# Building a Nanobody Interface on a Ferredoxin, One Mutation at a Time

The target is a ferredoxin from Rhodospirillaceae; ferredoxins are small iron–sulfur proteins that carry electrons. The site poses a mixed problem. Two helices offer greasy surface, including W32, I35, L61 and M65, with glycines G28 and G31 leaving room beside them. Around that lie polar and charged residues such as D45, H48 and D56. A binder has to fill the greasy part without burying charge that has no partner.

The binder is a nanobody, numbered sequentially along the chain shown. Its CDR loops do most of the touching. Each design below changes the template, meaning the best design so far. Structures and outcomes alike are computational predictions, judged at the interface; none of this has been measured.

Target: MTDRAIYPADLATACTKKAGQKYQPSNGTEGWCFIEAWCVDCARDAAHRADPALGDGCAILATTMALRVDDEDYPIEWQFGPDGQPRCTAFTAEGMPERCHHTDDLFGGGS

Starting nanobody: QVQLVESGGGLVQPGRSLRLSCAASGYTDILYGTAWYRQAPGKQRELVASIIMDIYIYYADSVKGRFTISRDNGKNTVYLQMNSLKPEDTAVYYCNVPFDNYWGQGTQVTVSS

The two are predicted to dock like this:
Amino acid sequence: MTDRAIYPADLATACTKKAGQKYQPSNGTEGWCFIEAWCVDCARDAAHRADPALGDGCAILATTMALRVDDEDYPIEWQFGPDGQPRCTAFTAEGMPERCHHTDDLFGGGS
Amino acid sequence: QVQLVESGGGLVQPGRSLRLSCAASGYTDILYGTAWYRQAPGKQRELVASIIMDIYIYYADSVKGRFTISRDNGKNTVYLQMNSLKPEDTAVYYCNVPFDNYWGQGTQVTVSS
Repeated sequence: MTDRAIYPADLATACTKKAGQKYQPSNGTEGWCFIEAWCVDCARDAAHRADPALGDGCAILATTMALRVDDEDYPIEWQFGPDGQPRCTAFTAEGMPERCHHTDDLFGGGS
Repeated sequence: QVQLVESGGGLVQPGRSLRLSCAASGYTDILYGTAWYRQAPGKQRELVASIIMDIYIYYADSVKGRFTISRDNGKNTVYLQMNSLKPEDTAVYYCNVPFDNYWGQGTQVTVSS
């Protein structure tokens, strides 16, 4: 899916060789584009958006602002995808479960 | 290009307060957010607080409850209100647009009796 793409097609194509590598925005404008594309409607940040004084923000976002990309502890969740676009692999849309557990029900008869 | 200028540092006794200012020069606005970092001698620069799109606010654990980041909507200025200052808050404080390469000279905060 490219609905959260922040790179132009030529740049994304050039970055396909980086798939799976950690991603850090190269400047403030790119940082804004990524945060707007991924973090603004991410369920991991929903409590903070509802009440900034009481809710915990996304630890991944906070850590990417605190560390350099070559730090061992820099979040792998911010990475280049197979299409060369930056992505957050921890993204969870608001209102969606992080994982569906109904698979056991489909196969669970007779055990 | 945005150039951010820090001000408001000084020498204060423990338990006192300071208010730091981060101002954009010229007509350039702070686009989406501002973060405060600090660097003490011999240590790596650390994130202290950030405000992104006026709704994403983060504080380092070491300053929660004591520091408050805020933004003046009409003046393109971000503030860091630092209360209950401790000697371990001594550092040069920098403001920056997160991920940007611009770093000013910073403003020195010294907390000493």

## 1. M53G

M53 sits in CDR2 and makes only light contact with the target's W32 and V40. The mutation removes its whole side chain.

Predicted binding is essentially unchanged, and the template stays as it is. G53 has no steady contact, while neighboring I52 now packs on W32 and Y56 reaches L61. Y32 loses its packing on G28 and G31. Probably little changes because M53 had little contact to lose.

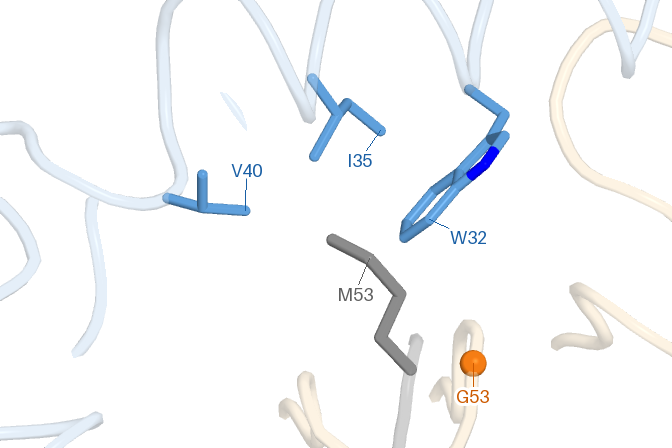
M53G near target residues W32, I35 and V40, with the old side chain in gray, the new one in orange and the target's residues in blue. Each close-up shows one of several predicted models, with close polar atoms joined by dashes; only those that persist from model to model count as bonds in the text.

## 2. F99L/D100Y

Both residues are in CDR3. F99 packs into a pocket formed by the target's Q24, P25, G31, T64, M65 and W78, while D100 lightly touches N27 and G28.

This design falls far behind in the prediction, so neither mutation is kept. The model does not settle on a binding pose, which leaves no new contacts to describe. Leucine is smaller than phenylalanine and not aromatic, which may leave the pocket underfilled, but the two changes can't be separated.

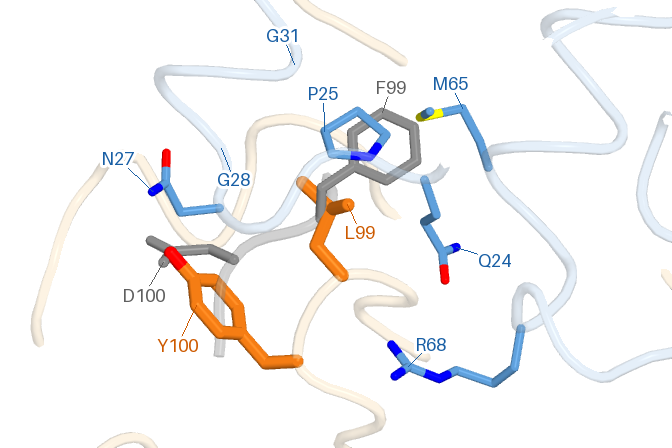
F99L/D100Y near target residues Q24, P25, N27, G28, G31, M65 and R68.

## 3. P98K

P98, next to F99 in CDR3, packs on the target's M65. Lysine replaces this compact, greasy residue with a long, positively charged one.

Predicted binding is much weaker, and P98 stays. Again the interface is not modelled with confidence. A likely reason is that a charged side chain is a poor match for greasy M65.

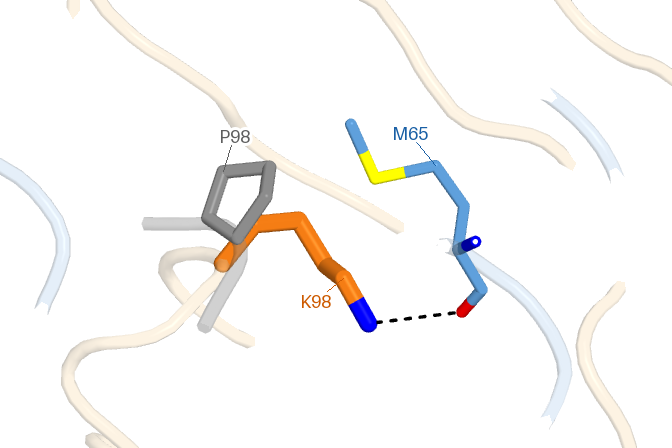
P98K near target residue M65.

## 4. F99W/N101M

Here F99 becomes the larger aromatic tryptophan, and N101, which lightly touches the target's S26, becomes methionine.

The prediction puts this design level with the template, which is retained. W99 keeps all of F99's contacts, adds N27, I35 and L61, and hydrogen-bonds to the backbone of T64. M101 finds no steady contact, and Y32 loses G28 and G31. The gains and losses may offset each other.

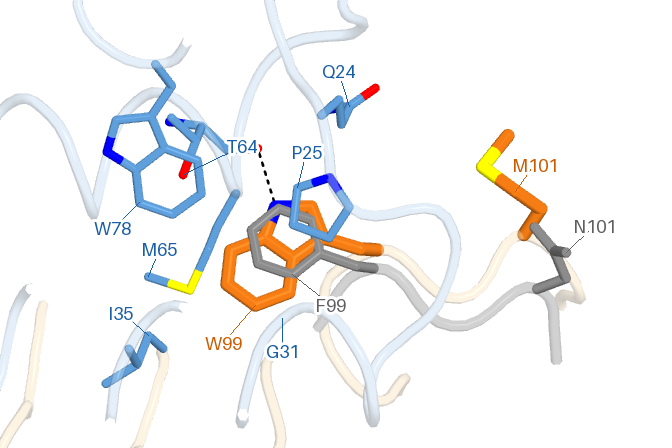
F99W/N101M near target residues Q24, P25, G31, I35, T64, M65 and W78.

## 5. L31R/F99D

L31, in CDR1, has no steady contact with the target. F99 still fills its pocket, and the mutation there swaps an aromatic ring for a short, negatively charged side chain.

The design comes out far behind in the prediction; the template does not change. No reliable pose emerges. Putting a charge where a ring met M65 and W78 plausibly hurts, though L31R may contribute as well.

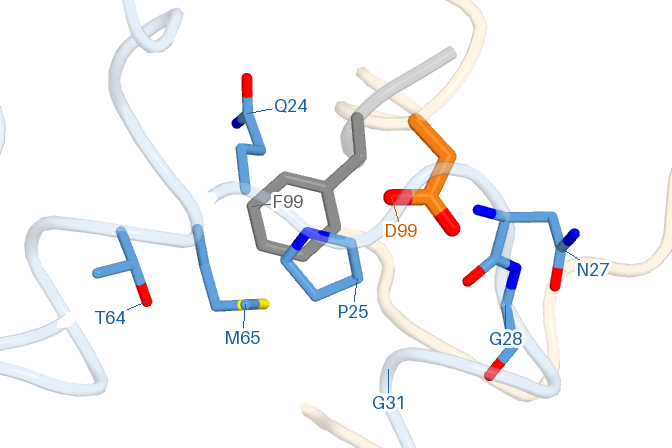
The F99D part of L31R/F99D, near target residues Q24, P25, N27, G28, G31, T64 and M65.

## 6. Y32F/F99L

Y32, in CDR1, packs on the target's G28, G31 and W32, and the mutation removes only its hydroxyl. F99L returns, this time without a change at D100.

Predicted binding is weaker, and both original residues remain. The model gives no dependable view of the new contacts. Loss of the ring at 99 is a reasonable suspect, since Y32F keeps its ring, but the pair was not separated.

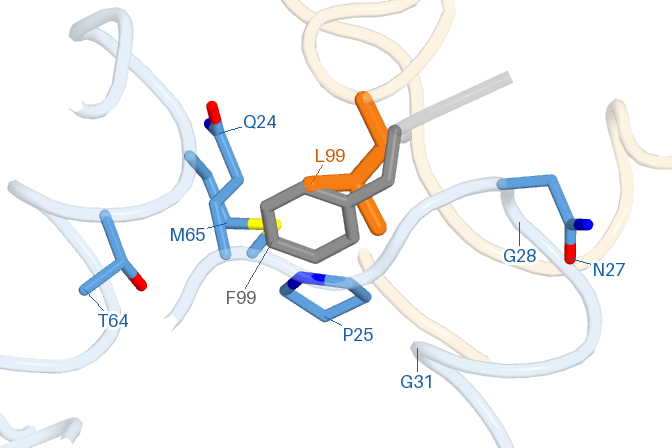
The F99L part of Y32F/F99L, near target residues Q24, P25, N27, G28, G31, T64 and M65.

## 7. G33F/I55P

G33, in CDR1, has no side chain and no steady contact. I55, in CDR2, lightly touches the target's H48 and P52.

Predicted binding is stronger, so both mutations join the template. F33 packs on G28, G31, W32 and I35, while P55 touches the same two residues as lightly as before. Y32 gives up G28 and G31. The new aromatic surface against W32 and I35 probably helps, although the pair was tested only together.

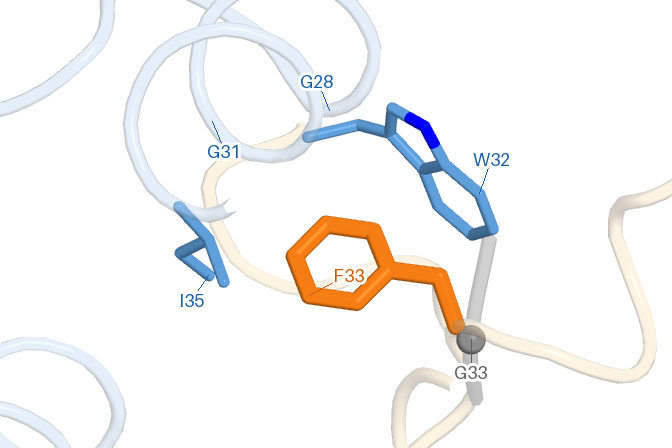
G33F/I55P, showing G33F near target residues G28, G31, W32 and I35.

## 8. F33Y/I52N

The new F33 gains a hydroxyl, becoming tyrosine. I52, in CDR2, packs on the target's L61 and M65, and asparagine makes that position polar.

This design trails the template in the prediction, so F33 and I52 stay. Y33 keeps only W32 of its four contacts, and N52 packs on W32 instead of L61 and M65. Added polarity in a greasy area is a plausible cause, with the share of each mutation unknown.

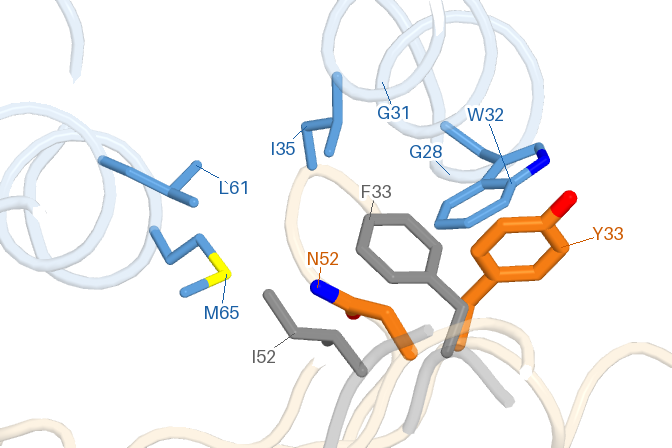
F33Y/I52N near target residues G28, G31, W32, I35, L61 and M65.

## 9. I52M/D100E

Position 52 changes again, now to methionine, which is longer and still greasy. D100, which hydrogen-bonds to the backbone of the target's G28, becomes glutamate, with the same charge on a longer chain.

The design comes out ahead in the prediction, and both mutations carry forward. M52 packs on I35 rather than L61 and M65. E100 keeps the hydrogen bond and adds packing on N27, while Y56 gains a hydrogen bond to D45. Both swaps preserve the original chemistry while adding reach, which may be why they suit the site.

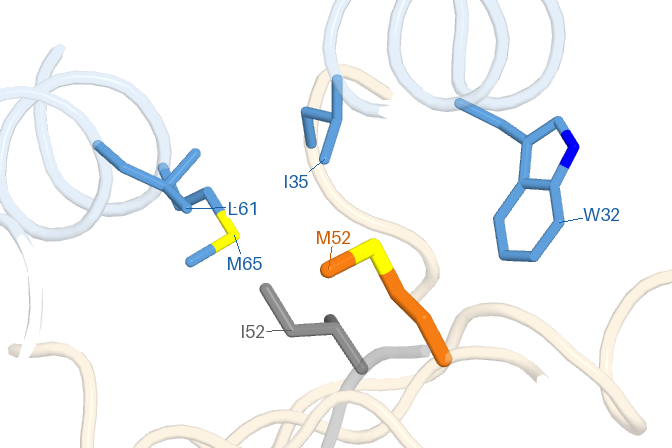
The I52M part of I52M/D100E, near target residues W32, I35, L61 and M65.

## 10. Y27L/F99Y

Y27, in CDR1, has no steady contact with the target. F99, whose contacts now include N27, gains a hydroxyl.

The result is a predicted tie, and the template stands. L27 still touches nothing steadily. Y99 keeps every contact F99 had and adds a hydrogen bond to T64. The pocket seems to accept tyrosine because the ring is preserved, but the extra bond brings no visible gain.

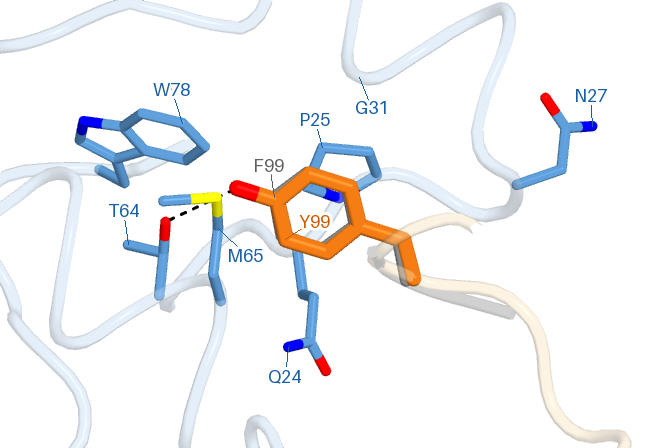
The F99Y part of Y27L/F99Y, near target residues Q24, P25, N27, G31, T64, M65 and W78.

## 11. Y56W/Y59A

Both residues are in CDR2. Y56 packs on the target's V40, D45, H48 and R49 and hydrogen-bonds to D45; Y59 packs on P52 and A53. One becomes a larger aromatic, while the other is cut back to alanine.

Predicted binding barely moves, and neither mutation is adopted. W56 keeps the D45 hydrogen bond and packs on H48, L61 and M65, but A59 has no steady contact. New greasy packing at 56 may make up for what is lost at 59.

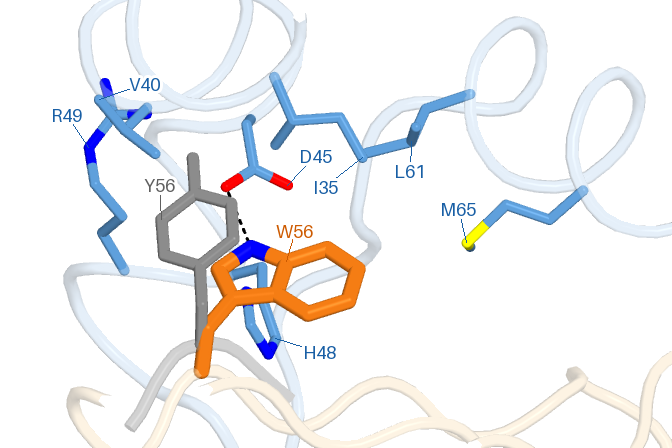
The Y56W part of Y56W/Y59A, near target residues I35, V40, D45, H48, R49, L61 and M65.

## 12. Y58L/Y59W

Y58 packs on the target's G57, beside Y59 on P52 and A53. The mutations shrink the first and enlarge the second.

Predicted binding improves, and both changes enter the template. L58 only grazes A53, but W59 packs on G57, L61 and A62. K64 also hydrogen-bonds to the backbone of L54, while Y56 loses its contacts with V40 and D45. The broad, greasy surface of tryptophan is a likely benefit, though Y58L came with it.

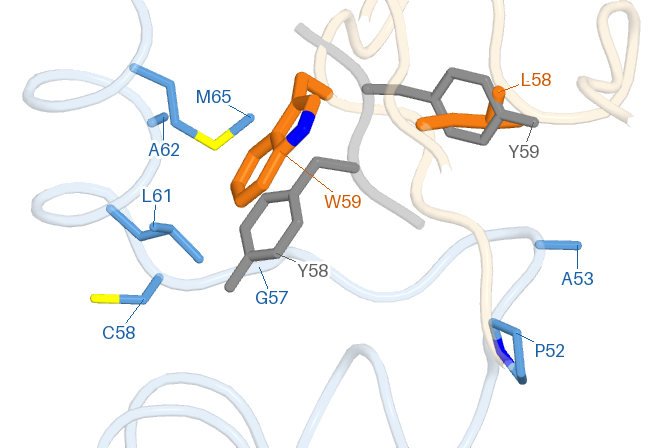
Y58L/Y59W near target residues P52, A53, G57, C58, L61, A62 and M65.

## 13. Y32T

Since F33 arrived, Y32 has had no steady contact with the target. Threonine is much smaller.

The design moves ahead in the prediction, and T32 is kept. It touches W32 only lightly, and F33 loses its packing on G28. These contacts don't account for the gain; relief of crowding beside F33 is one possibility.

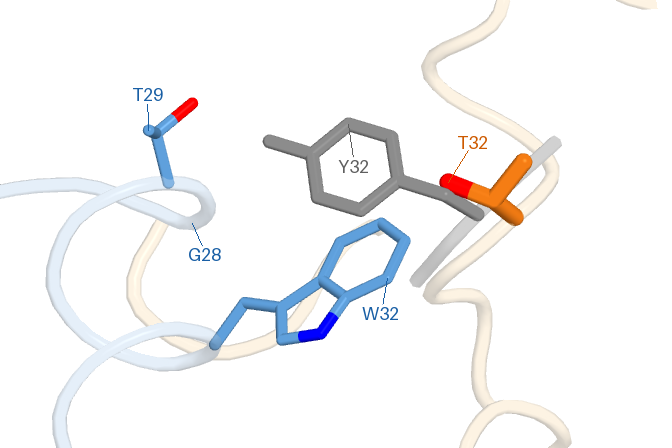
Y32T near target residues G28, T29 and W32.

## 14. F99W

Tryptophan returns at 99, now alone and in a changed template. F99 packs on the target's Q24, P25, N27, G31, T64, M65 and W78.

Predicted binding is far weaker this time, so F99 remains. W99 itself keeps those contacts, adds I35 and L61, and hydrogen-bonds to the backbone of T64. Yet the whole pose shifts: F33 leaves W32, P55 leaves P52, and Y56 loses its backbone hydrogen bond to H48. The larger ring system may no longer fit alongside the other loops.

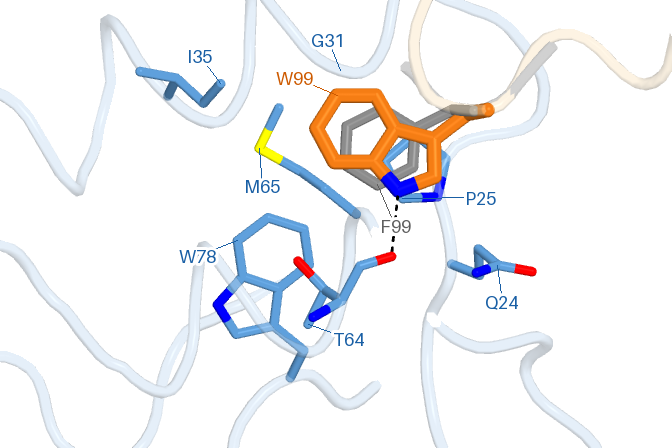
F99W near target residues Q24, P25, G31, I35, T64, M65 and W78.

## 15. Y56Q/F99S

Y56 now makes a hydrogen bond from its backbone to the target's H48, and glutamine removes its ring. F99S replaces the pocket's ring with a tiny polar side chain.

The design drops far behind in the prediction, leaving the template intact. Its pose is too uncertain to read. Serine probably leaves the pocket largely empty, although Y56Q may share the blame.

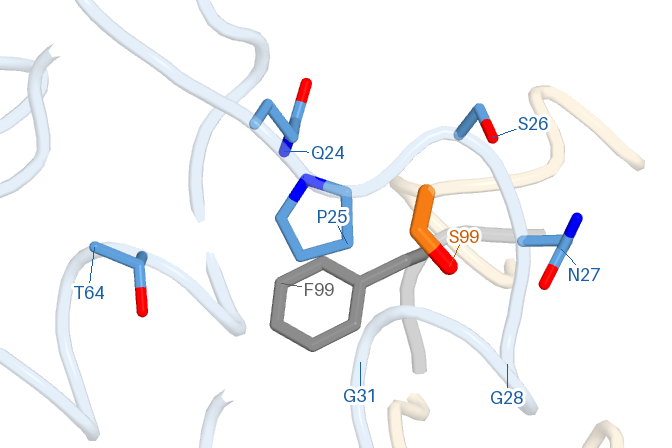
The F99S part of Y56Q/F99S, near target residues Q24, P25, S26, N27, G28, G31 and T64.

## 16. P98H

P98 still packs on the target's M65. Histidine is larger and more polar.

Predicted binding is much weaker, and proline stays. H98 also packs on M65, but the pose shifts: F33 loses I35 and M65, and L47 loses M65. Extra size and polarity at this tight spot plausibly disturb the neighbors.

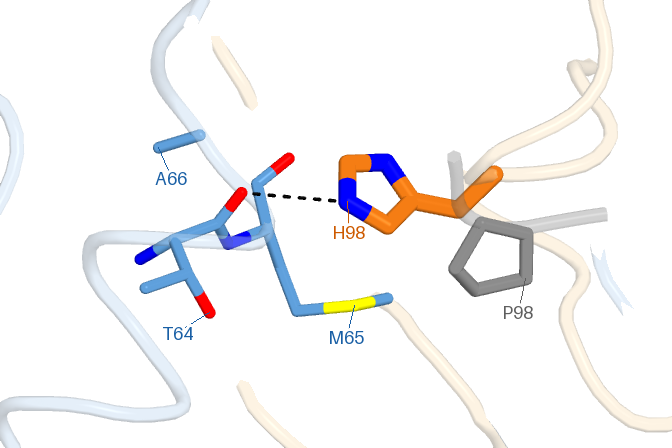
P98H near target residues T64, M65 and A66.

## 17. A35N/S50D

A35, in CDR1, and S50, in CDR2, both lightly touch the target's M65. The mutations bring in a larger polar side chain and a negative charge.

This design lands far behind in the prediction, and neither change is kept. No trustworthy pose results. Polarity and charge next to M65 are likely unwelcome, but the two effects can't be told apart.

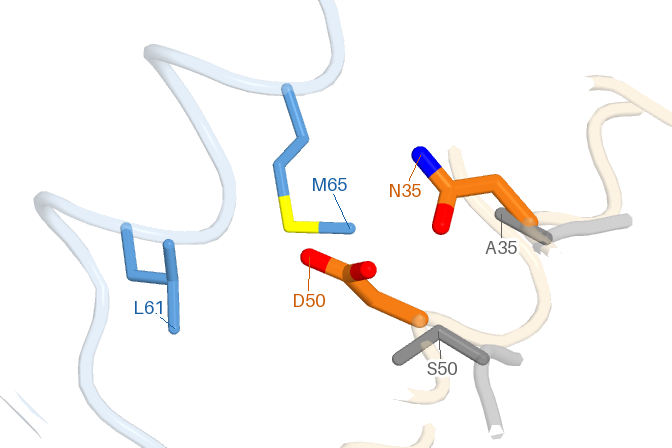
A35N/S50D laid onto the earlier design's pose, near target residues L61 and M65.

## 18. T32R

T32 lightly touches the target's W32. Arginine is long and positively charged.

Predicted binding is far weaker, so T32 remains. R32 does pack on W32, and Y56 regains D45, but P55 loses P52, while Y56 and I57 lose their contacts with H48. The bulk of arginine may push CDR2 out of place.

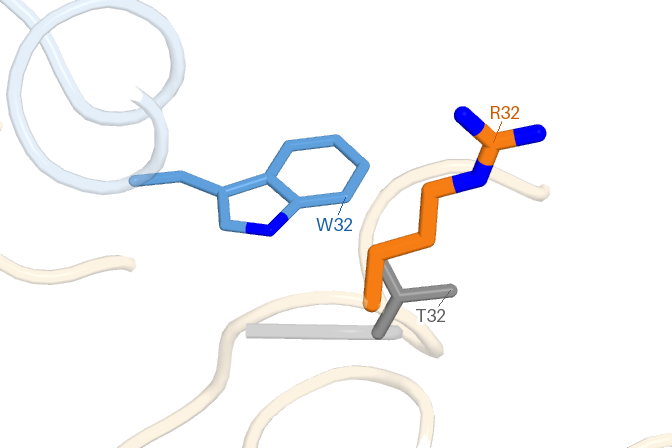
T32R near target residue W32.

## The final design

The overall best is the template that came out of Y32T. It carries Y32T, G33F, I52M, I55P, Y58L, Y59W and D100E, and its predicted binding is far stronger than the start's.

Final nanobody: QVQLVESGGGLVQPGRSLRLSCAASGYTDILTFTAWYRQAPGKQRELVASIMMDPYILWADSVKGRFTISRDNGKNTVYLQMNSLKPEDTAVYYCNVPFENYWGQGTQVTVSS

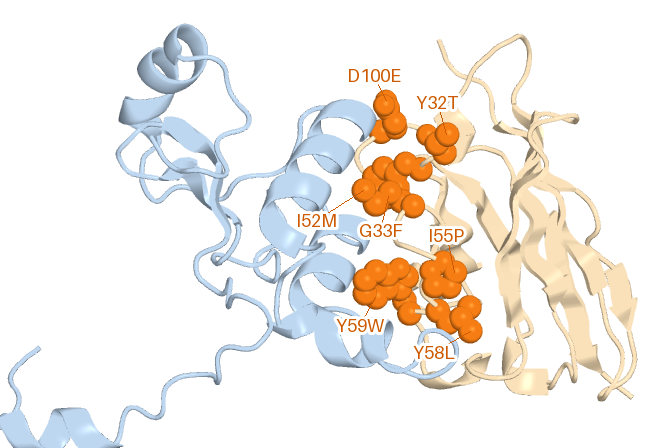
The whole final complex, with the target in pale blue, the binder in pale orange and the side chains that differ from the start as orange spheres.

## What this target wants from a binder

The predictions favor a phenylalanine at 99, in the pocket lined by the target's P25, M65 and W78. Tyrosine is tolerated there. Tryptophan held level once alongside N101M, then did badly alone in a later template. Leucine, aspartate and serine all appeared in weaker designs, always with a second mutation.

Next to it, P98 should stay: both lysine and histidine were costly. Positions 35 and 50 also face M65, and the pair of polar changes there did poorly.

On the helix around W32 and I35, the predictions favor greasy side chains: phenylalanine at 33 and methionine at 52. A small residue suits 32, where arginine was harmful. At 59, tryptophan covers G57, L61 and A62, though its benefit was seen only together with Y58L.

Polar contacts work best at the rim. An acid at 100 hydrogen-bonds to the backbone of G28, and K64 forms a salt bridge with D56. The binder's D61 sits near D56 with the same charge, a possible weakness that was never tested.

In short, the predictions favor rings and greasy chains over the helices, charge only at the edge where it has a partner, and caution with bulk, since a side chain can gain contacts while the rest of the interface slips.